# Side-chain swaps at the interface between a minibinder and FliS

The surface that the binder covers on the *Sphingomonas* flagellar export chaperone FliS is largely helical, a hydrophobic patch bordered by acidic side chains. The 76-residue minibinder lays its third helix along this patch, while its second helix meets one edge. All structures and binding effects described here are computational predictions, not measurements.

Target sequence: MFRARGYGGAGASARYRDIDVASRVEGATPHGLVAILFDELLKALEMLIVHQRQGDLARRNERQARALSILHGLEASLDFDRGGEIANSLSQIYREARRLIALGVRDGDVAPIEQARAMLADIAGAWTSIG

Starting binder: MTEEEFEKRFDEIVEEGLKGVDPDDPDDNERAAKRIVKKGRKLLKKVDDEEARKRLRIYINRQVAKALLKHMFGPR

The two are predicted to dock like this:
Amino acid sequence: MFRARGYGGAGASARYRDIDVASRVEGATPHGLVAILFDELLKALEMLIVHQRQGDLARRNERQARALSILHGLEASLDFDRGGEIANSLSQIYREARRLIALGVRDGDVAPIEQARAMLADIAGAWTSIG
Amino acid sequence: MTEEEFEKRFDEIVEEGLKGVDPDDPDDNERAAKRIVKKGRKLLKKVDDEEARKRLRIYINRQVAKALLKHMFGPR
């Protein structure tokens, strides 16, 4: 599911080297890598909210970029050629999260960003419970 | 149909749709997931409020993702 079948591990690993945290946790199980990505994403969103409330737009933008980078990595790990409905469902959740983050940043409103964080935390919780 | 009524009914659809599905058979899991989503989208037509329907489309995706993760990788 998280690895492209037929592409080999080296290719997938090379793609993750451009997406900070997960590429640096070698030896972790695939389940553990995704859990780390969710944790880092939720932390980035929490800091985004803090900086937005403080009016620190430069740091807010840095946290937004980090959150979007992690979301990109999570979405890129989905196997859309054989990904099935679970991959489609997760993709739609990540798309909605990006929409909500952009809306909150655009309007200077933490509420949509809090909603995105809550939605992603729900999925992260389910992910952790199966470990 | 209210959002709360939809959520309760859809959770039942998910539970029923996974009964007897072999968690180790990817094709069986995929067929079940497609049935569940299709039933959810059909049920969604009974929700009159357009904004509620938008939220419930996301709810369908959340519940399907969680249920399949638990079915395929969780305790048997």
């Amino acid at each position: 599911m998280f690895r492209a079948r037929g592409y080999g591990g080296a290719g997938a690993s090379a793609r993750y080297r451009d997406i900070d945290v997960a590429s640096r946790v070698e030896g972790a199980t695939p389940h553990g890598l995704v859990a780390i990505l969710f944790d880092e994403l939720l932390k980035a969103l929490e800091m985004l909210i803090v900086h937005q409330r403080q009016g620190d737009l430069a740091r807010r933008n840095e946290r937004q970029a980090r959150a979007l980078s992690i979301l990109h990595g999570l979405e890129a790990s989905l196997d859309f050629d054989r990904g099935g409905e679970i991959a489609n469902s997760l993709s739609q959740i990540y798309r909605e999260a990006r929409r909500l983050i952009a809306l909150g940043v655009r309007d200077g409103d933490v509420a949509p960003i809090e909603q995105a964080r809550a939605m992603l935390a729900d999925i992260a919780g389910a992910w952790t419970s199966i470990g | 149909m209210t959002e709360e009524e939809f959520e309760k009914r859809f959770d039942e659809i998910v539970e029923e749709g996974l009964k007897g599905v072999d968690p180790d058979d990817p094709d069986d899991n995929e067929r079940a997931a497609k049935r569940i989503v299709k039933k959810g989208r059909k049920l969604l037509k009974k929700v009159d409020d357009e904004e509620a329907r938008k939220r419930l489309r996301i709810y369908i995706n959340r519940q399907v993702a969680k249920a399949l993760l638990k079915h395929m990788f969780g305790p048997r």

Each step applies one or more swaps to the current lead, the best design so far, and is compared with it. Swaps are carried forward only where stated.

## The acidic border and the hydrophobic patch

Step 1 makes the swap Lys54Arg, and the bottom line is much improved predicted binding. Lys54, on binder helix 3, has no stable partner, whereas arginine forms a salt bridge with target Glu96, despite the positive target Arg99 nearby. Its longer reach and broad guanidinium group probably make the pairing possible. Binder Glu30 stops packing against target Glu85, but the variant becomes the current lead.

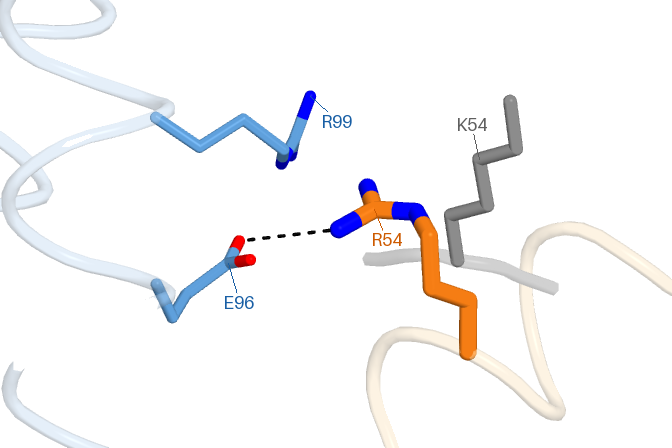
Lys54Arg beside target Glu96 and Arg99, with the old side chain gray, the new one orange and target residues blue. Only one of the repeated predictions is pictured each time, with dashes for its possible hydrogen bonds; the discussion ignores those that don't recur across predictions.

In step 2, the Arg62Lys variant loses to the current lead on predicted affinity. Arg62, on binder helix 3, pairs with target Asp122 and lies against Ile93 and Met119. Lysine keeps the salt bridge but packs only against Asp122, suggesting that the lost hydrophobic contacts matter in this setting.

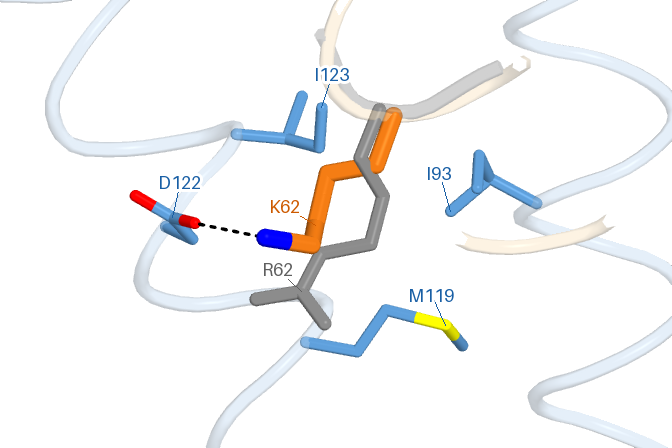
Arg62Lys with target Ile93, Met119, Asp122 and Ile123.

Step 3 assesses Leu69Phe, also on helix 3; the computed verdict is strongly detrimental. Leucine touches target Trp127 and Ile130, and phenylalanine adds Ile86, Leu90 and Ala126. These broader contacts do not explain the loss, though the ring may fit poorly with the binder seated as it is.

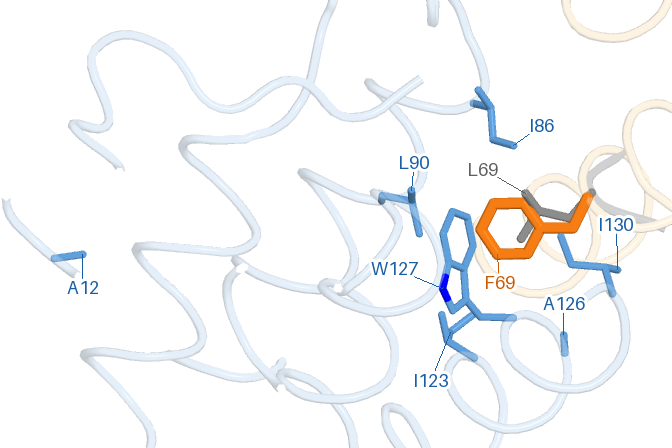
Leu69Phe among target Ile86, Leu90, Ala126, Trp127 and Ile130.

Should the binder carry Glu30Ser, Arg54Lys and Leu68Arg, as in step 4, its affinity is expected to fall sharply. In the current lead, Glu30 on helix 2 hydrogen-bonds to the backbone of target Glu85, Arg54 pairs with target Glu96, and Leu68 rests on target Ile86. The variant cannot be placed reliably. Shortening polar side chains and putting a charge on a hydrophobic contact could each contribute.

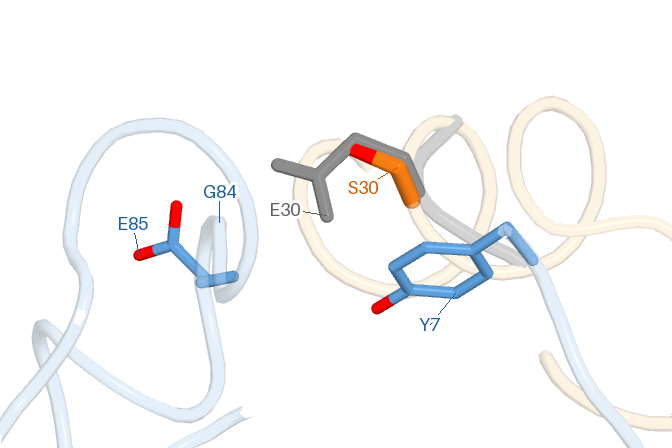
Glu30Ser near target Tyr7, Gly84 and Glu85, with the variant laid onto the earlier design's pose.

For this binder, the step 5 combination of Ile58Gln, Arg62Met and Lys66Ile greatly hinders modelled binding. Binder Ile58 ordinarily lies against target Glu96, while Arg62 and Lys66 both form salt bridges with target Asp122. No dependable arrangement emerges for the variant. Removing both positive partners of Asp122 is a plausible cause, although the swaps are not separated.

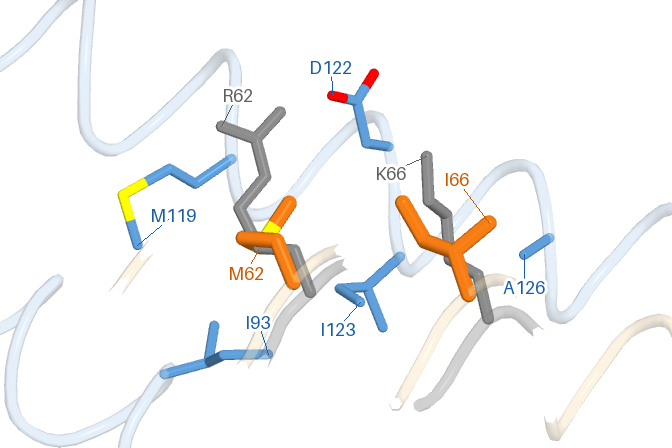
Arg62Met and Lys66Ile with target Ile93, Met119, Asp122 and Ala126.

With Arg62Leu alone, in step 6, the binder is expected to bind far less tightly, and its position on the target becomes uncertain. Leucine could suit target Ile93 and Met119 but cannot pair with Asp122. Since lysine costs less here, the positive charge appears important.

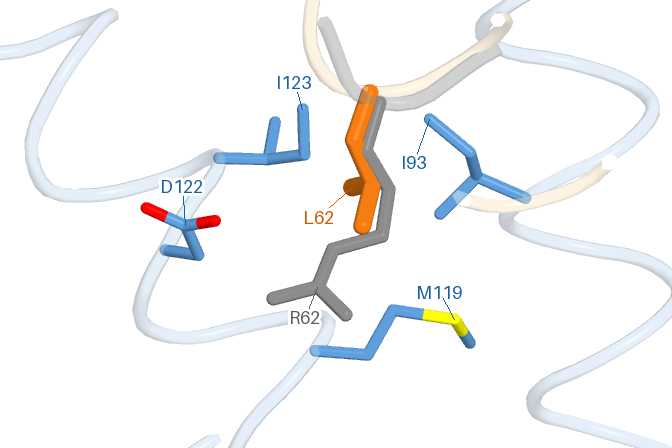
Arg62Leu with target Ile93, Met119, Asp122 and Ile123.

## Helix 3 and the binder's tail

For Gly74Tyr, in step 7, the bottom line is much poorer predicted binding. Gly74, in the binder's terminal loop, makes a backbone hydrogen bond to target Arg5, and the variant yields no trustworthy placement. Glycine may permit a backbone shape or close approach that tyrosine cannot.

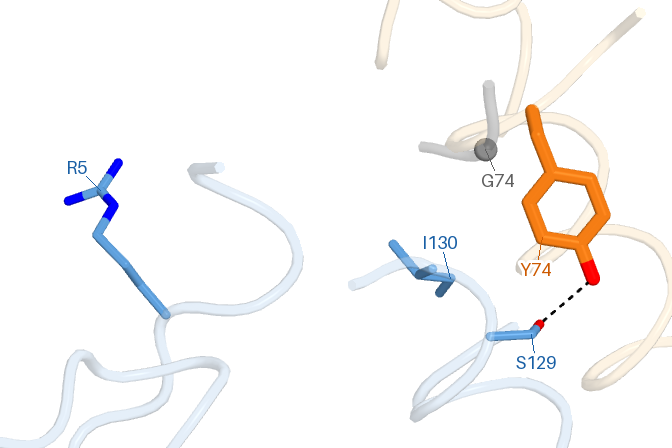
Gly74Tyr near target Arg5, Ser129 and Ile130.

Against the current lead, the step 8 variant with Lys34Arg, Asn61Tyr and Arg76Lys roughly ties on computed affinity. Binder position 34 only grazes target Glu85 with either side chain. Tyr61 keeps the asparagine's packing against target Ser89, Gln92 and Ile93 but loses its hydrogen bond to Ser89. In the tail, Lys76 gives up a like-charge contact with target Arg5, while binder Glu30 regains packing against Glu85. These changes may be individually minor or may cancel, and none is kept.

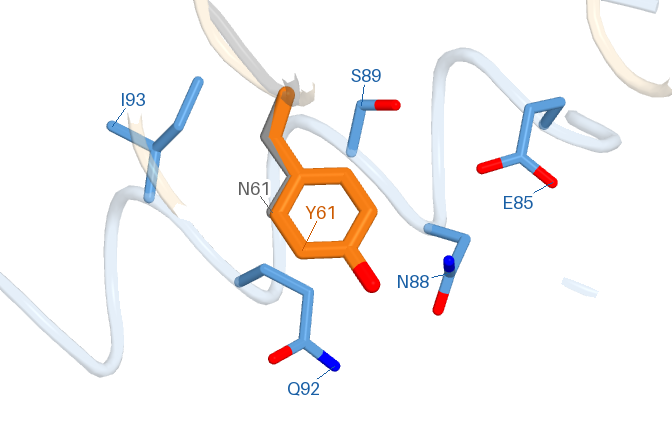
Asn61Tyr with target Ser89, Gln92 and Ile93.

Step 9 tests Lys70Leu, late in helix 3; the predicted verdict is detrimental. Lysine lies against target Ala126, whereas leucine touches target Ile130 instead. The new hydrophobic contact apparently fails to make up for the lost packing or charge.

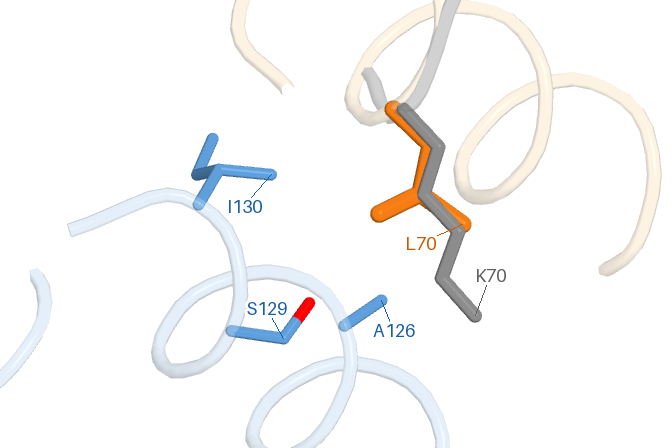
Lys70Leu with target Ala126, Ser129 and Ile130.

## The central face of the interface

Should the binder take Arg62Lys, Leu68Phe and Leu69Phe together, as in step 10, its affinity is predicted to rise. The binder shifts on the target. Lys62 keeps the salt bridge to target Asp122 and packs against Asp122 and Ile123 in place of Ile93 and Met119. Phe68, like the leucine before it, rests on target Ile86. Phe69 retains target Trp127, leaves Ile130, and reaches Phe2, Leu90, Ile123 and Ala126.

Elsewhere, binder Ala33, Lys34 and Val64 gain packing against target Ile86, Glu85 and Ser89, respectively, and the charge of binder Glu30 no longer lies close to that of Glu85. Arg62Lys and Leu69Phe are each unfavorable alone, so the shift may be what accommodates them. Leu68Phe is not tested alone and cannot take sole credit. All three swaps join Arg54 in the current lead.

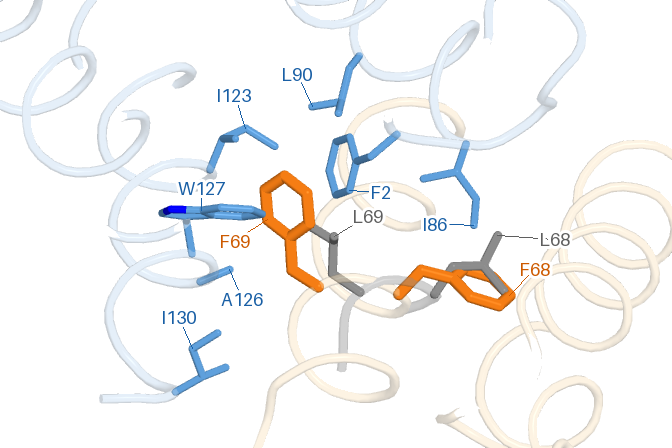
Leu69Phe and Leu68Phe among target Phe2, Ile86, Leu90, Ile123 and Trp127.

For this binder, combining Arg54Glu, Asn61Pro and Phe69Leu in step 11 hinders predicted binding. Glu54 loses the salt bridge to target Glu96, and Leu69 touches only target Trp127. Pro61 preserves packing but loses the hydrogen bond to target Ser89 and may strain helix 3. Binder Val64 also leaves Ser89, while Lys62 gains target Ile93. Any of the swaps could contribute to the decline.

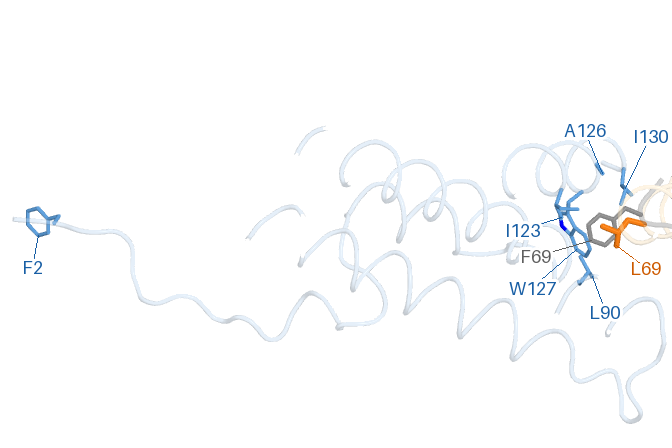
Phe69Leu with target Phe2, Leu90, Ile123, Ala126 and Trp127.

## Helix 2 and the polar contacts of helix 3

With Glu30Ala, in step 12, the binder is expected to bind much less tightly. Glu30 lies against target Met1 and Gly84 and hydrogen-bonds to the backbone of Glu85. Alanine holds none of these contacts, and binder Ala33 also loses Glu85. The glutamate probably caps the start of the target helix, where exposed backbone NH groups suit a carboxylate.

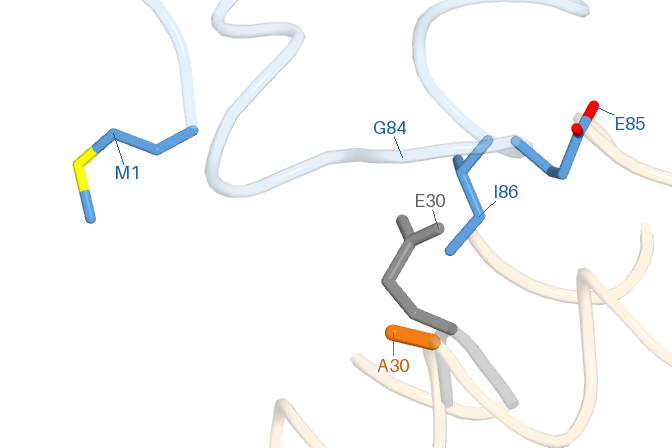
Glu30Ala with target Met1, Gly84, Glu85 and Ile86.

The bottom line on Val37Ala, Lys66Glu and Lys70Leu, in step 13, is far poorer computed binding. Binder positions 37 and 70 still touch target Glu85 and Ala126, respectively. Position 66 loses its packing against target Asp122, Ile123 and Ala126, and its salt bridge to Asp122 becomes a meeting of negative charges. That repulsion is a likely contributor, though not isolated. New contacts from binder Lys62 to target Met119, and from binder Phe73 to target Ser129, do not compensate.

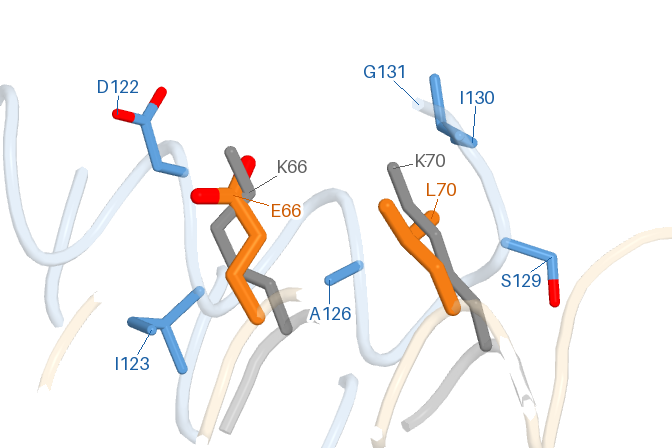
Lys66Glu and Lys70Leu with target Asp122, Ile123, Ala126 and Ile130.

In step 14, the variant with Ile58His, Asn61Asp and Lys70Tyr loses heavily to the current lead on predicted affinity. His58 adds a hydrogen bond to target Glu96, Asp61 keeps the asparagine's contacts, and Tyr70 touches target Ile130 as well as Ala126. The contacts do not account for the result. Adding an acid and removing a lysine may be unfavorable opposite this acidic surface.

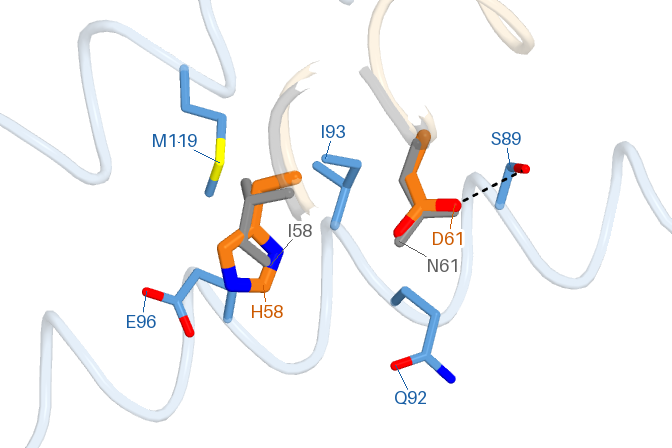
Asn61Asp and Ile58His with target Ser89, Gln92, Ile93 and Glu96.

Step 15 evaluates Glu30Leu, Gln63Phe and Phe69Ile; the modelled verdict is strongly detrimental, with no reliable docking. Binder Gln63 has no lasting target contact to lose. Leu30, however, cannot reproduce the glutamate's hydrogen bond, and Ile69 lacks the ring that spans target Phe2, Leu90 and Trp127. How the loss divides among the swaps is unknown.

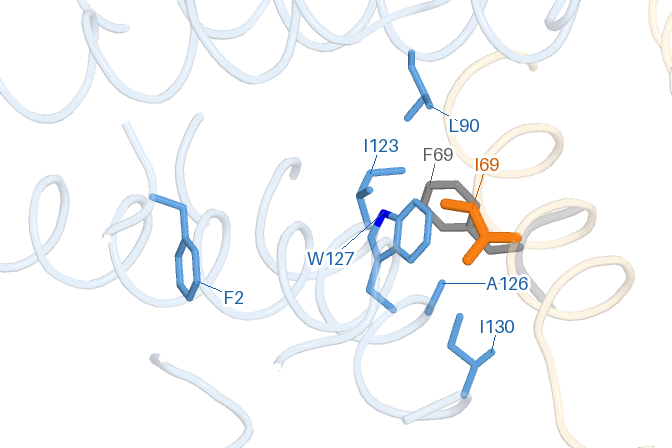
Phe69Ile with target Phe2, Leu90, Ile123, Ala126 and Trp127.

Should the binder carry only Glu30Ile, as in step 16, its predicted affinity falls steeply. Isoleucine touches target Gly83 and Gly84 but loses Met1 and the hydrogen bond to Glu85. Farther away, binder Phe69 loses target Phe2, and binder Lys70 loses target Ala126. Together with the alanine result, this suggests that nonpolar packing cannot replace the glutamate's hydrogen bond.

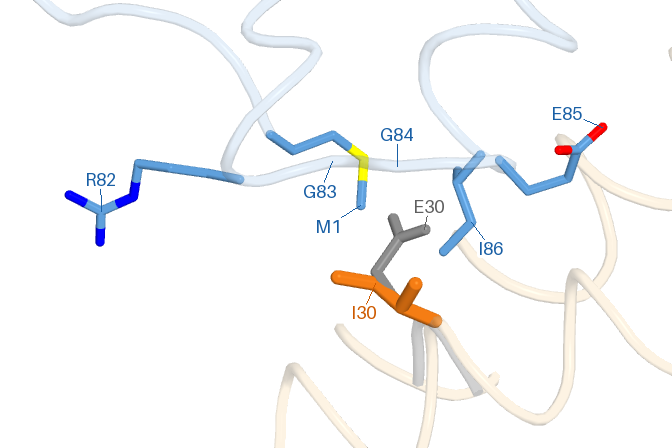
Glu30Ile with target Met1, Gly83, Gly84 and Glu85.

For this binder, Asp27Glu in step 17 is essentially binding-neutral in the prediction. Neither acid at this helix 2 position makes a persistent target contact, and the charge is unchanged. The swap is not kept.

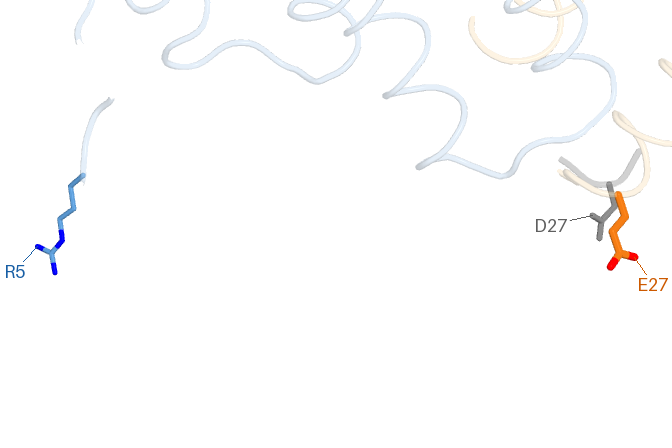
Asp27Glu with target Arg5.

## The whole interface

The best design is that of step 10, carrying Lys54Arg, Arg62Lys, Leu68Phe and Leu69Phe. Its predicted binding is far better than that of the start, and its interface is modelled with confidence.

Final binder: MTEEEFEKRFDEIVEEGLKGVDPDDPDDNERAAKRIVKKGRKLLKKVDDEEARRRLRIYINKQVAKAFFKHMFGPR

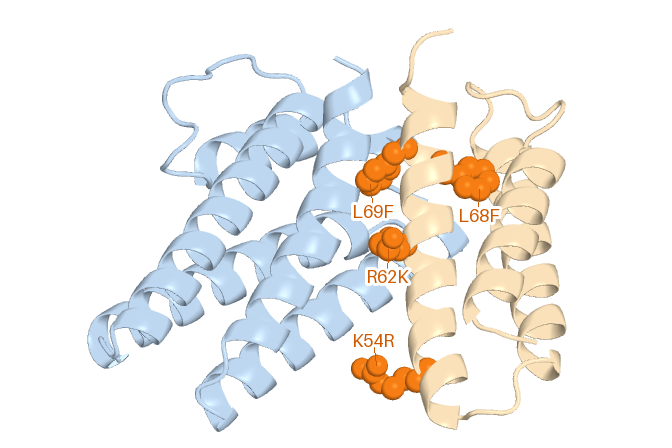
The final complex, with the target pale blue, the binder pale orange and side chains that differ from the start shown as orange spheres.

The predictions favor positive side chains facing the target's acidic border: arginine at binder position 54 for Glu96, and basic residues at 62 and 66 for Asp122. They also favor glutamate at binder position 30, hydrogen-bonded to the backbone of target Glu85. Binder Ala65, Phe68, Phe69 and Phe73 cover the hydrophobic patch, although phenylalanine at 69 is favored only alongside the swaps at 62 and 68. Binder Asn61 meets target Ser89, and tyrosine is tolerated there in one combination.

The predictions argue against nonpolar replacements at binder positions 30 and 62, leucine at 70 and tyrosine in place of Gly74. On the weaker evidence of combined swaps, they also disfavor acids at 54, 61 or 66, proline within helix 3 and arginine at 68.